The binder covered a surface made largely of loops on a YbhB/YbcL family Raf kinase inhibitor-like protein from Pseudomonadota. Acidic and basic side chains there were interspersed with nonpolar patches of proline, methionine and aromatic residues. The binder, a 70-residue minibinder, met this surface with two helices and a C-terminal tail.

Target sequence: MADDGNGVIYRIAHSAGKPGNLTAMAPAGPMRDQANEGNGVPLANKRPETQSTGALTVSSPSFKAGSAMNQKYSEYADGVSPALTRKAVPNAKSYAIIMEDPDAKPVTPFVHWLAWNIPANVASLPEGLQEQPRLTDPEGVVQDRNTRGSMGYYGPKPPVGDKPHHYHFQVYALDTMLDVPFGADRDQLLQAMQGHLIGKGELIGTYAQKQKPQK

Starting binder sequence: MSEEKEMLREIVFALELILDEMNYRYRRLIKRYKGDKRAKRFFREYSKRYRKAKRALKRLRRELDDDEYY

All structures and binding effects described here were inferred by computation, not observed in experiments. Each variant was made from, and compared with, the best design up to that point, termed the reference.

## Variant 1: E6K, D20T, Y24V

With E6K, D20T and Y24V, predicted binding weakened relative to the reference. In helix 1 of the starting binder, Asp20 lay against target Gln132 and Pro133, Tyr24 rested on target Arg134 and Thr136, and Glu6 had no stable partner. The variant could not be placed reliably on the target, so its contacts were unknown. Losing the aromatic ring, or putting β-branched residues in a helix, may have contributed. The mutations were discarded.

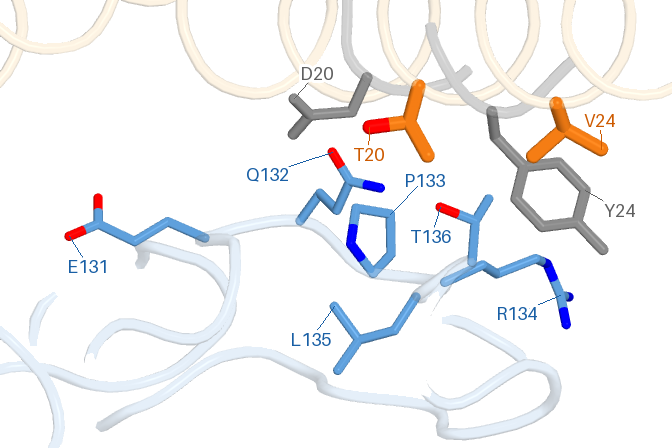
D20T and Y24V near target Gln132, Pro133, Arg134 and Thr136, with old side chains in gray, new ones in orange and target residues in blue. Here and below, any dashes link polar atoms that lie close in one sampled model; only those that persist from model to model count as bonds in the text.

## Variant 2: E10H, K58H, R62I

On introducing E10H, K58H and R62I, affinity was expected to fall sharply. Binder Glu10, Lys58 and Arg62 had formed salt bridges with target Arg145, Glu131 and Glu75, respectively. The two basic residues, both in helix 2, had also hydrogen-bonded to the target backbone at Asp78 and Ala77. No dependable model of the new complex emerged. Lost charge complementarity was a plausible cause, although no single mutation could be blamed, and the reference was kept.

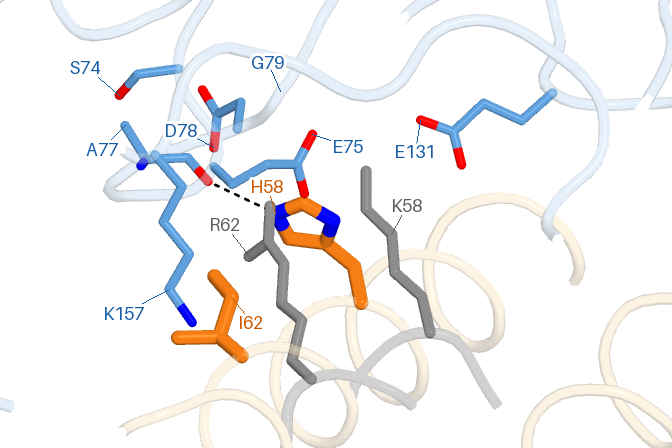
R62I and K58H beside target Glu75, Ala77, Asp78 and Glu131.

## Variant 3: D20W, E68Y

The predicted outcome of D20W with E68Y was no real change in binding. Binder Trp20 extended the packing on target Gln132 and Pro133 to Arg134. In the tail, Tyr68 lay against target Arg148, giving up the glutamate's salt bridge to it and a backbone hydrogen bond to target Lys157. The binder shifted: its Arg9 and Phe13 gained packing, while its Glu21, Asn23 and Tyr24 lost contacts with target Gln132 or Arg134. Gains and losses may have offset each other, and neither mutation was adopted.

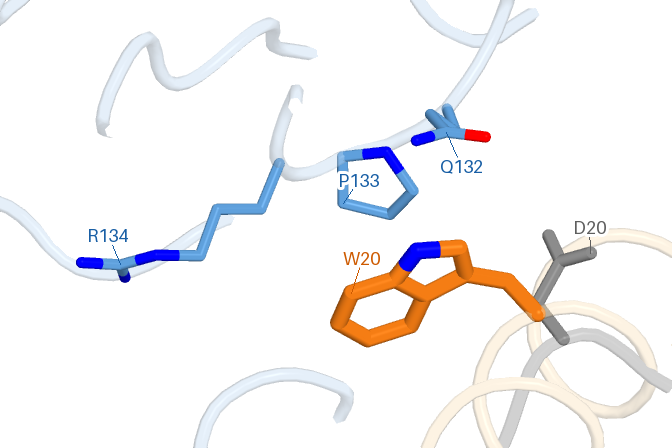
D20W with target Gln132, Pro133 and Arg134, the old binder superimposed on the new pose.

## Variant 4: I18P

I18P was predicted to leave the binder better able to bind the target. Neither isoleucine nor proline at this helix 1 position made lasting contact with the target, but binder Phe13 now reached target Phe182, and binder Tyr24 reached target Leu135. Proline usually bends or destabilizes a helix, so a local distortion may have seated the flanking residues more closely. This variant became the reference.

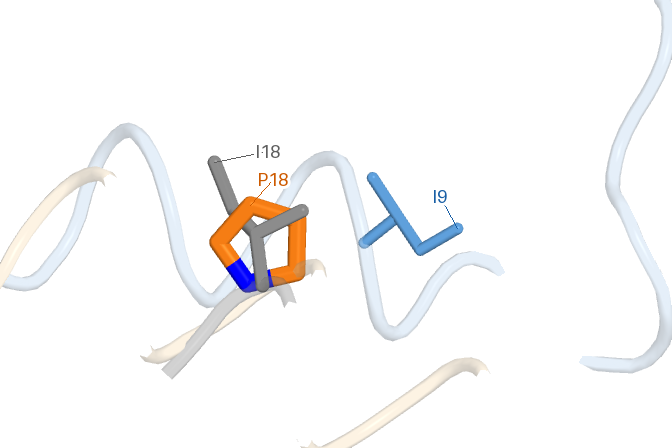
I18P with target Ile9, the old binder superimposed on the new pose.

## Variant 5: R28I

Computed binding for R28I was essentially unaltered. Arg28 in helix 1 had formed a salt bridge with target Glu139, whereas isoleucine found no stable partner. That bridge appeared dispensable, perhaps because binder Lys31 also paired with the same glutamate. Arg28 was retained.

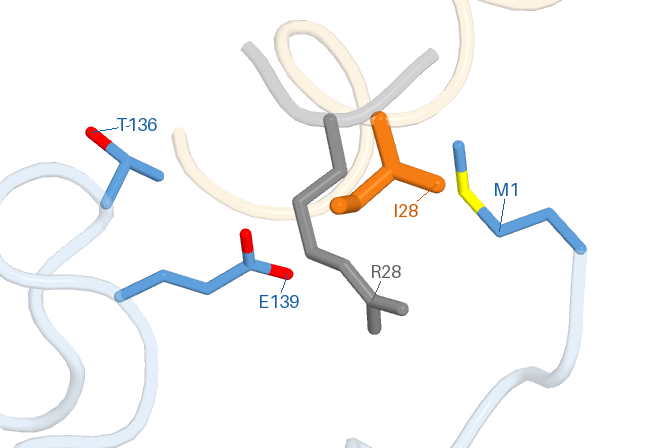
R28I near target Thr136 and Glu139.

## Variant 6: D20Y, E68D

When the binder took on D20Y and E68D, its modelled engagement with the target was impaired. Binder Tyr20 kept the packing on target Gln132 and Pro133, added Met151 and hydrogen-bonded to the Glu131 backbone. The shorter binder Asp68 kept its backbone bond to target Lys157 but lacked the salt bridge to target Arg148. The binder also moved, and its Phe13, Asn23 and Tyr24 parted from target Phe182, Gln132 and Leu135, respectively. Local gains may have come at the expense of overall fit. Neither mutation was kept.

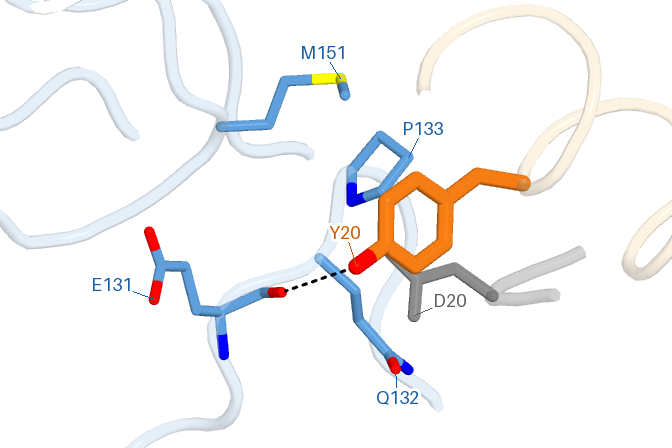
D20Y among target Glu131, Gln132, Pro133 and Met151.

## Variant 7: Y70F

For Y70F, predicted binding was about unchanged relative to the reference. The binder's terminal residue lost its hydrogen bond to target Arg148, but its ring still lay against target Phe110 and Arg148 and now also met Tyr154. Its backbone bonds to target Lys157 and Tyr167 persisted. The hydroxyl therefore seemed unnecessary, although Tyr70 stayed in the reference.

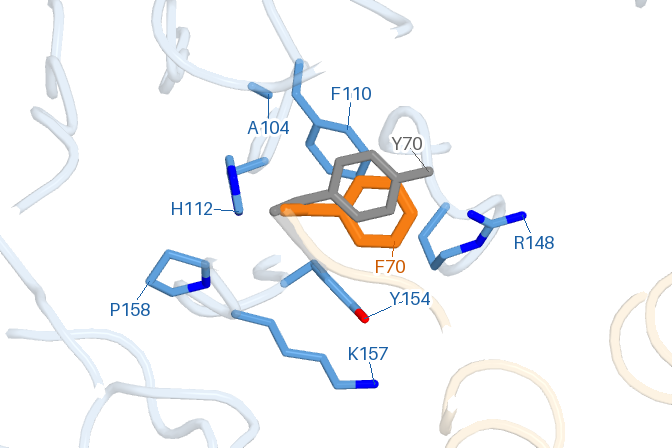
Y70F with target Phe110, Arg148, Tyr154 and Lys157.

## Variant 8: R61H

With R61H, affinity was expected to stay roughly level. Histidine at this helix 2 position preserved the packing on target Ser150 but not the arginine's salt bridge to target Glu131. Binder Lys58 lost its bond to the target Asp78 backbone and its packing on Glu131, while binder Asp65 gained a possibly compensating hydrogen bond to target Tyr154. The reference did not change.

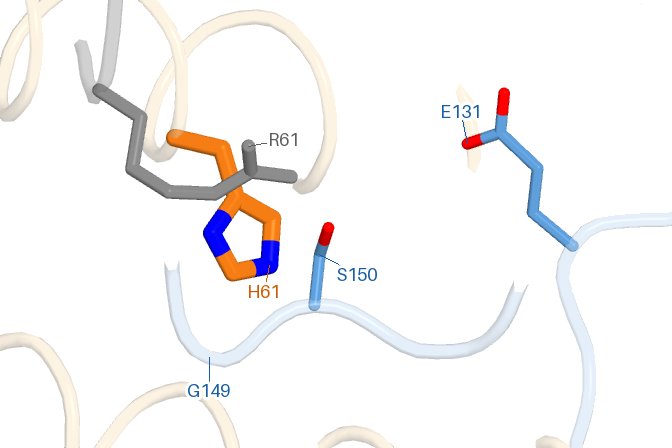
R61H beside target Glu131, Gly149 and Ser150.

## Variant 9: R28K

The modelled result of R28K was no appreciable change in binding. Lysine maintained the salt bridge to target Glu139, as suited a like-for-like charge, and added packing on target Thr136. Together with R28I, this suggested a tolerant position. The mutation was not carried forward.

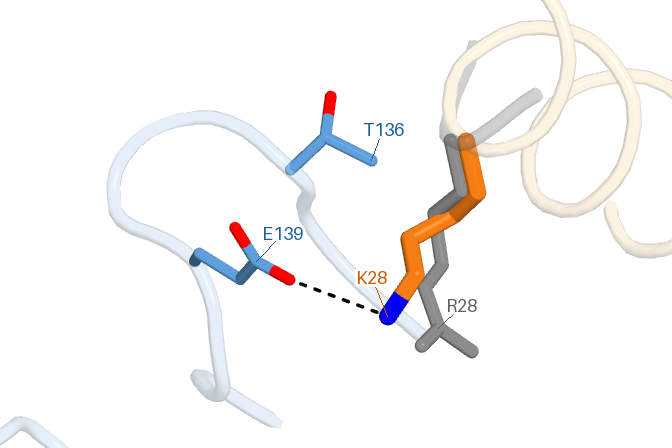
R28K with target Thr136 and Glu139, the old binder superimposed on the new pose.

## Variant 10: D20Q, R25A, D66N

D20Q, R25A and D66N were predicted to leave the binder less able to bind the target. Binder Gln20 lay on target Gln132 and Pro133 as aspartate had. R25A removed a positive charge close to target Arg134, and D66N removed a salt bridge from helix 2 to target Lys215. Binder Leu17 and Glu21 gained packing, but its Phe13, Asn23 and Tyr24 lost the same contacts as in variant 6. These losses may have outweighed any relief of repulsion, and the variant was set aside.

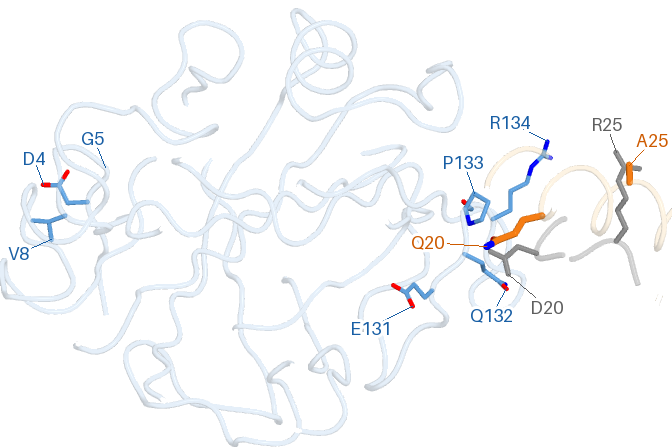
D20Q and R25A near target Gln132, Pro133 and Arg134.

## Variant 11: L17M, Y70F

Computation gave much the same binding for L17M with Y70F. Methionine in helix 1 rested on target Phe182 just as leucine had, consistent with either nonpolar side chain suiting that ring. Binder Phe70 again traded the hydrogen bond to target Arg148 for packing on target Tyr154. The reference was retained.

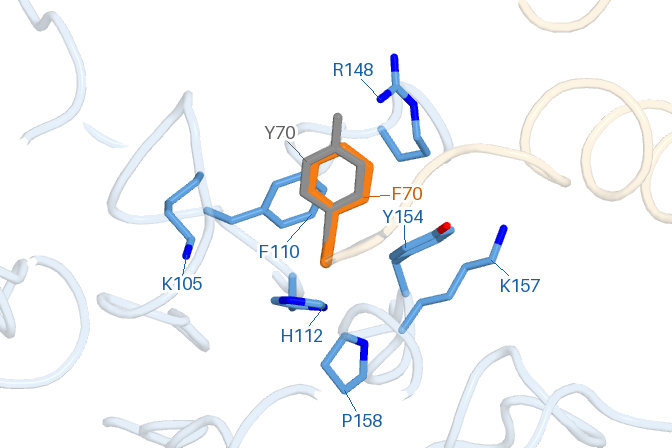
Y70F amid target Phe110, His112, Arg148 and Tyr154.

## Variant 12: E10D, F13L, K58R

Once the binder carried E10D, F13L and K58R, its predicted engagement was enhanced. In helix 1, the shorter Asp10 lost the salt bridge to target Arg145, and Leu13 settled on target Gly149 and Ser150, whereas phenylalanine had covered Arg145, Met151 and Phe182. In helix 2, Arg58 preserved the lysine's contacts and also hydrogen-bonded to the target Gly79 backbone, a role suited to its broad guanidinium group.

The binder shifted, and its Arg9, Arg62 and Asp65 gained hydrogen bonds to target Arg148, Glu75 and Tyr154, respectively. Binder Asp65 stopped packing on target Arg148, binder Glu68 lost its bridge to that residue, and binder Tyr70 lost its bond to target Tyr167. The smaller leucine may have allowed a closer approach, but the individual effects were not separated. All three mutations entered the reference.

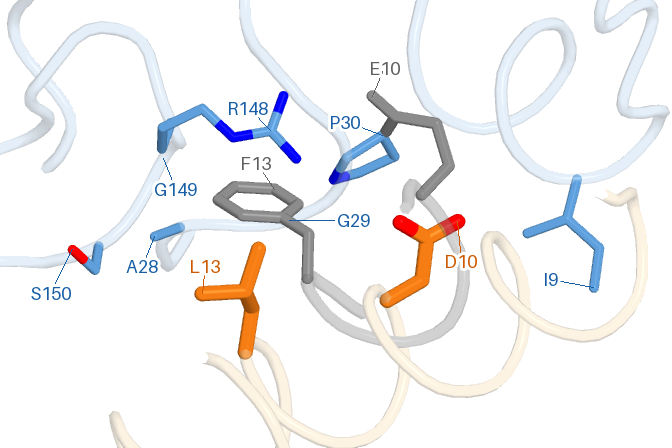
F13L and E10D near target Arg148, Gly149 and Ser150.

## Variant 13: Y70H

Y70H left predicted binding about unchanged relative to the reference. Histidine kept the packing on target Phe110, Arg148 and Tyr154 and the backbone pairing with Lys157. It lost the hydrogen bond to target Arg148, while its backbone bonded to target Tyr167. The site appeared to accept a smaller, more polar ring. The reference stayed as it was.

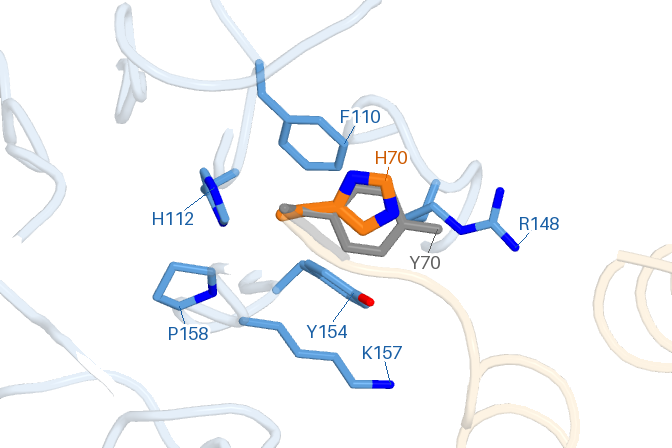
Y70H with target Phe110, Arg148, Tyr154 and Lys157.

## Variant 14: R61H

With R61H on the current reference, affinity was expected to decrease greatly. Histidine again stayed against target Ser150 and lost the salt bridge to target Glu131. This time binder Asp65 lost its hydrogen bond to target Tyr154, the bond it had gained in variant 8, although binder Tyr70 regained its backbone bond to target Tyr167. The shifted pose may have depended more on Arg61, but the contacts did not fully explain so large a difference. Arginine was kept.

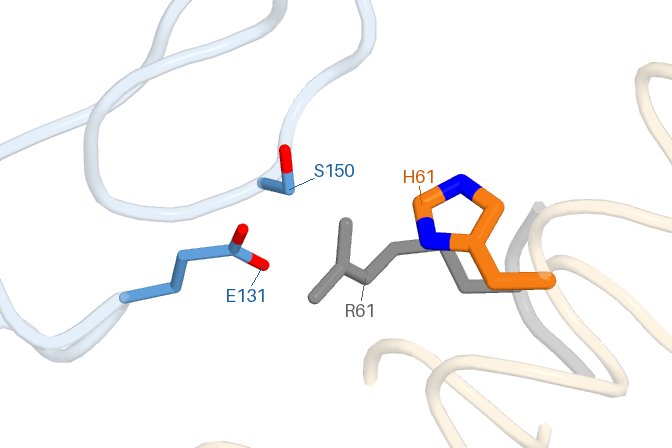
R61H next to target Glu131 and Ser150.

## Variant 15: A14Q, Y70H

The predicted outcome of A14Q with Y70H was a gain in binding. In helix 1, Gln14 only grazed target Arg145, where alanine had made no stable contact. Binder His70 retained the ring packing and the backbone pairing with target Lys157, lost the hydrogen bond to target Arg148 and bonded through its backbone to target His165. Binder Glu6 and Asp65 gained salt bridges to target Arg148 and Lys157, while binder Tyr24 and Asp66 lost contacts with target Leu135 and Lys157. Since Y70H alone had been neutral, Gln14 probably contributed indirectly, alone or together with His70. Both mutations were kept.

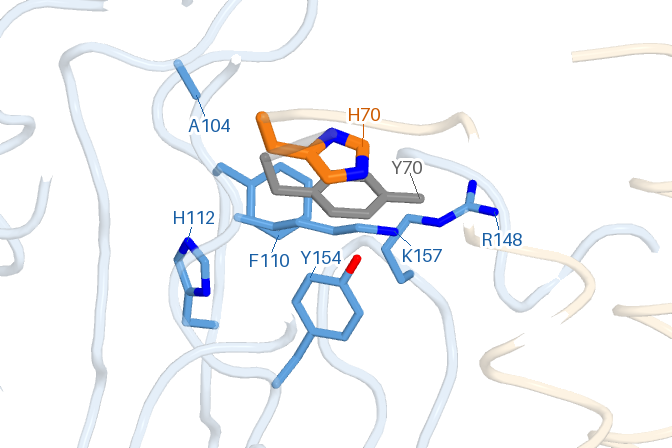
Y70H surrounded by target Phe110, His112, Arg148, Tyr154 and Lys157.

## The resulting design and the target's preferences

Variant 15 was the best design overall, with predicted binding far better than at the start and a confidently modelled interface. It carried E10D, F13L, A14Q, I18P, K58R and Y70H.

Final binder sequence: MSEEKEMLRDIVLQLELPLDEMNYRYRRLIKRYKGDKRAKRFFREYSKRYRKAKRALRRLRRELDDDEYH

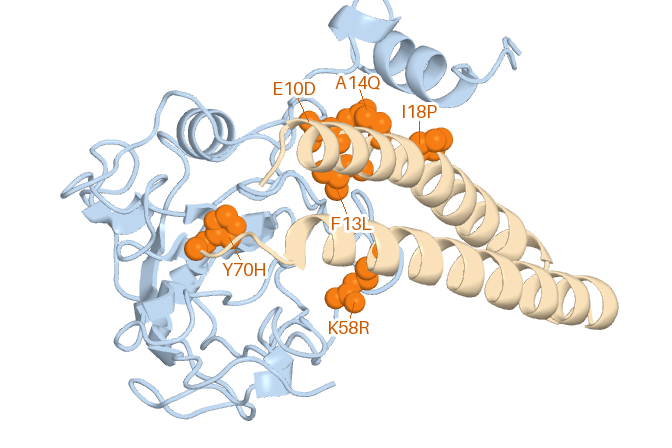
The final complex, with the target in pale blue, the binder in pale orange and side chains that differ from the start as orange spheres.

The predictions favored long, basic side chains on helix 2, with arginines at 58, 61 and 62 facing target Glu131, Glu75 and the backbone from Glu75 to Gly79. Acidic binder residues at 6 and 65 complemented target Arg148 and Lys157. In the tail, Tyr69 lay on target Tyr76, Lys157 and Pro159, and position 70 accepted tyrosine, phenylalanine or histidine against target Phe110 and Arg148.

On helix 1, the favored design placed leucine at 13 against target Gly149 and Ser150, a nonpolar residue at 17 against target Phe182, and tyrosine at 24 against target Arg134 and Thr136. Proline at 18 helped predicted binding without direct contact, and position 28 was permissive. The predictions argued against stripping the basic residues from helix 2, particularly Arg61 in the final pose. They also gave no reason to replace binder Asp20: every variant that did so was level or worse, though each carried other mutations as well.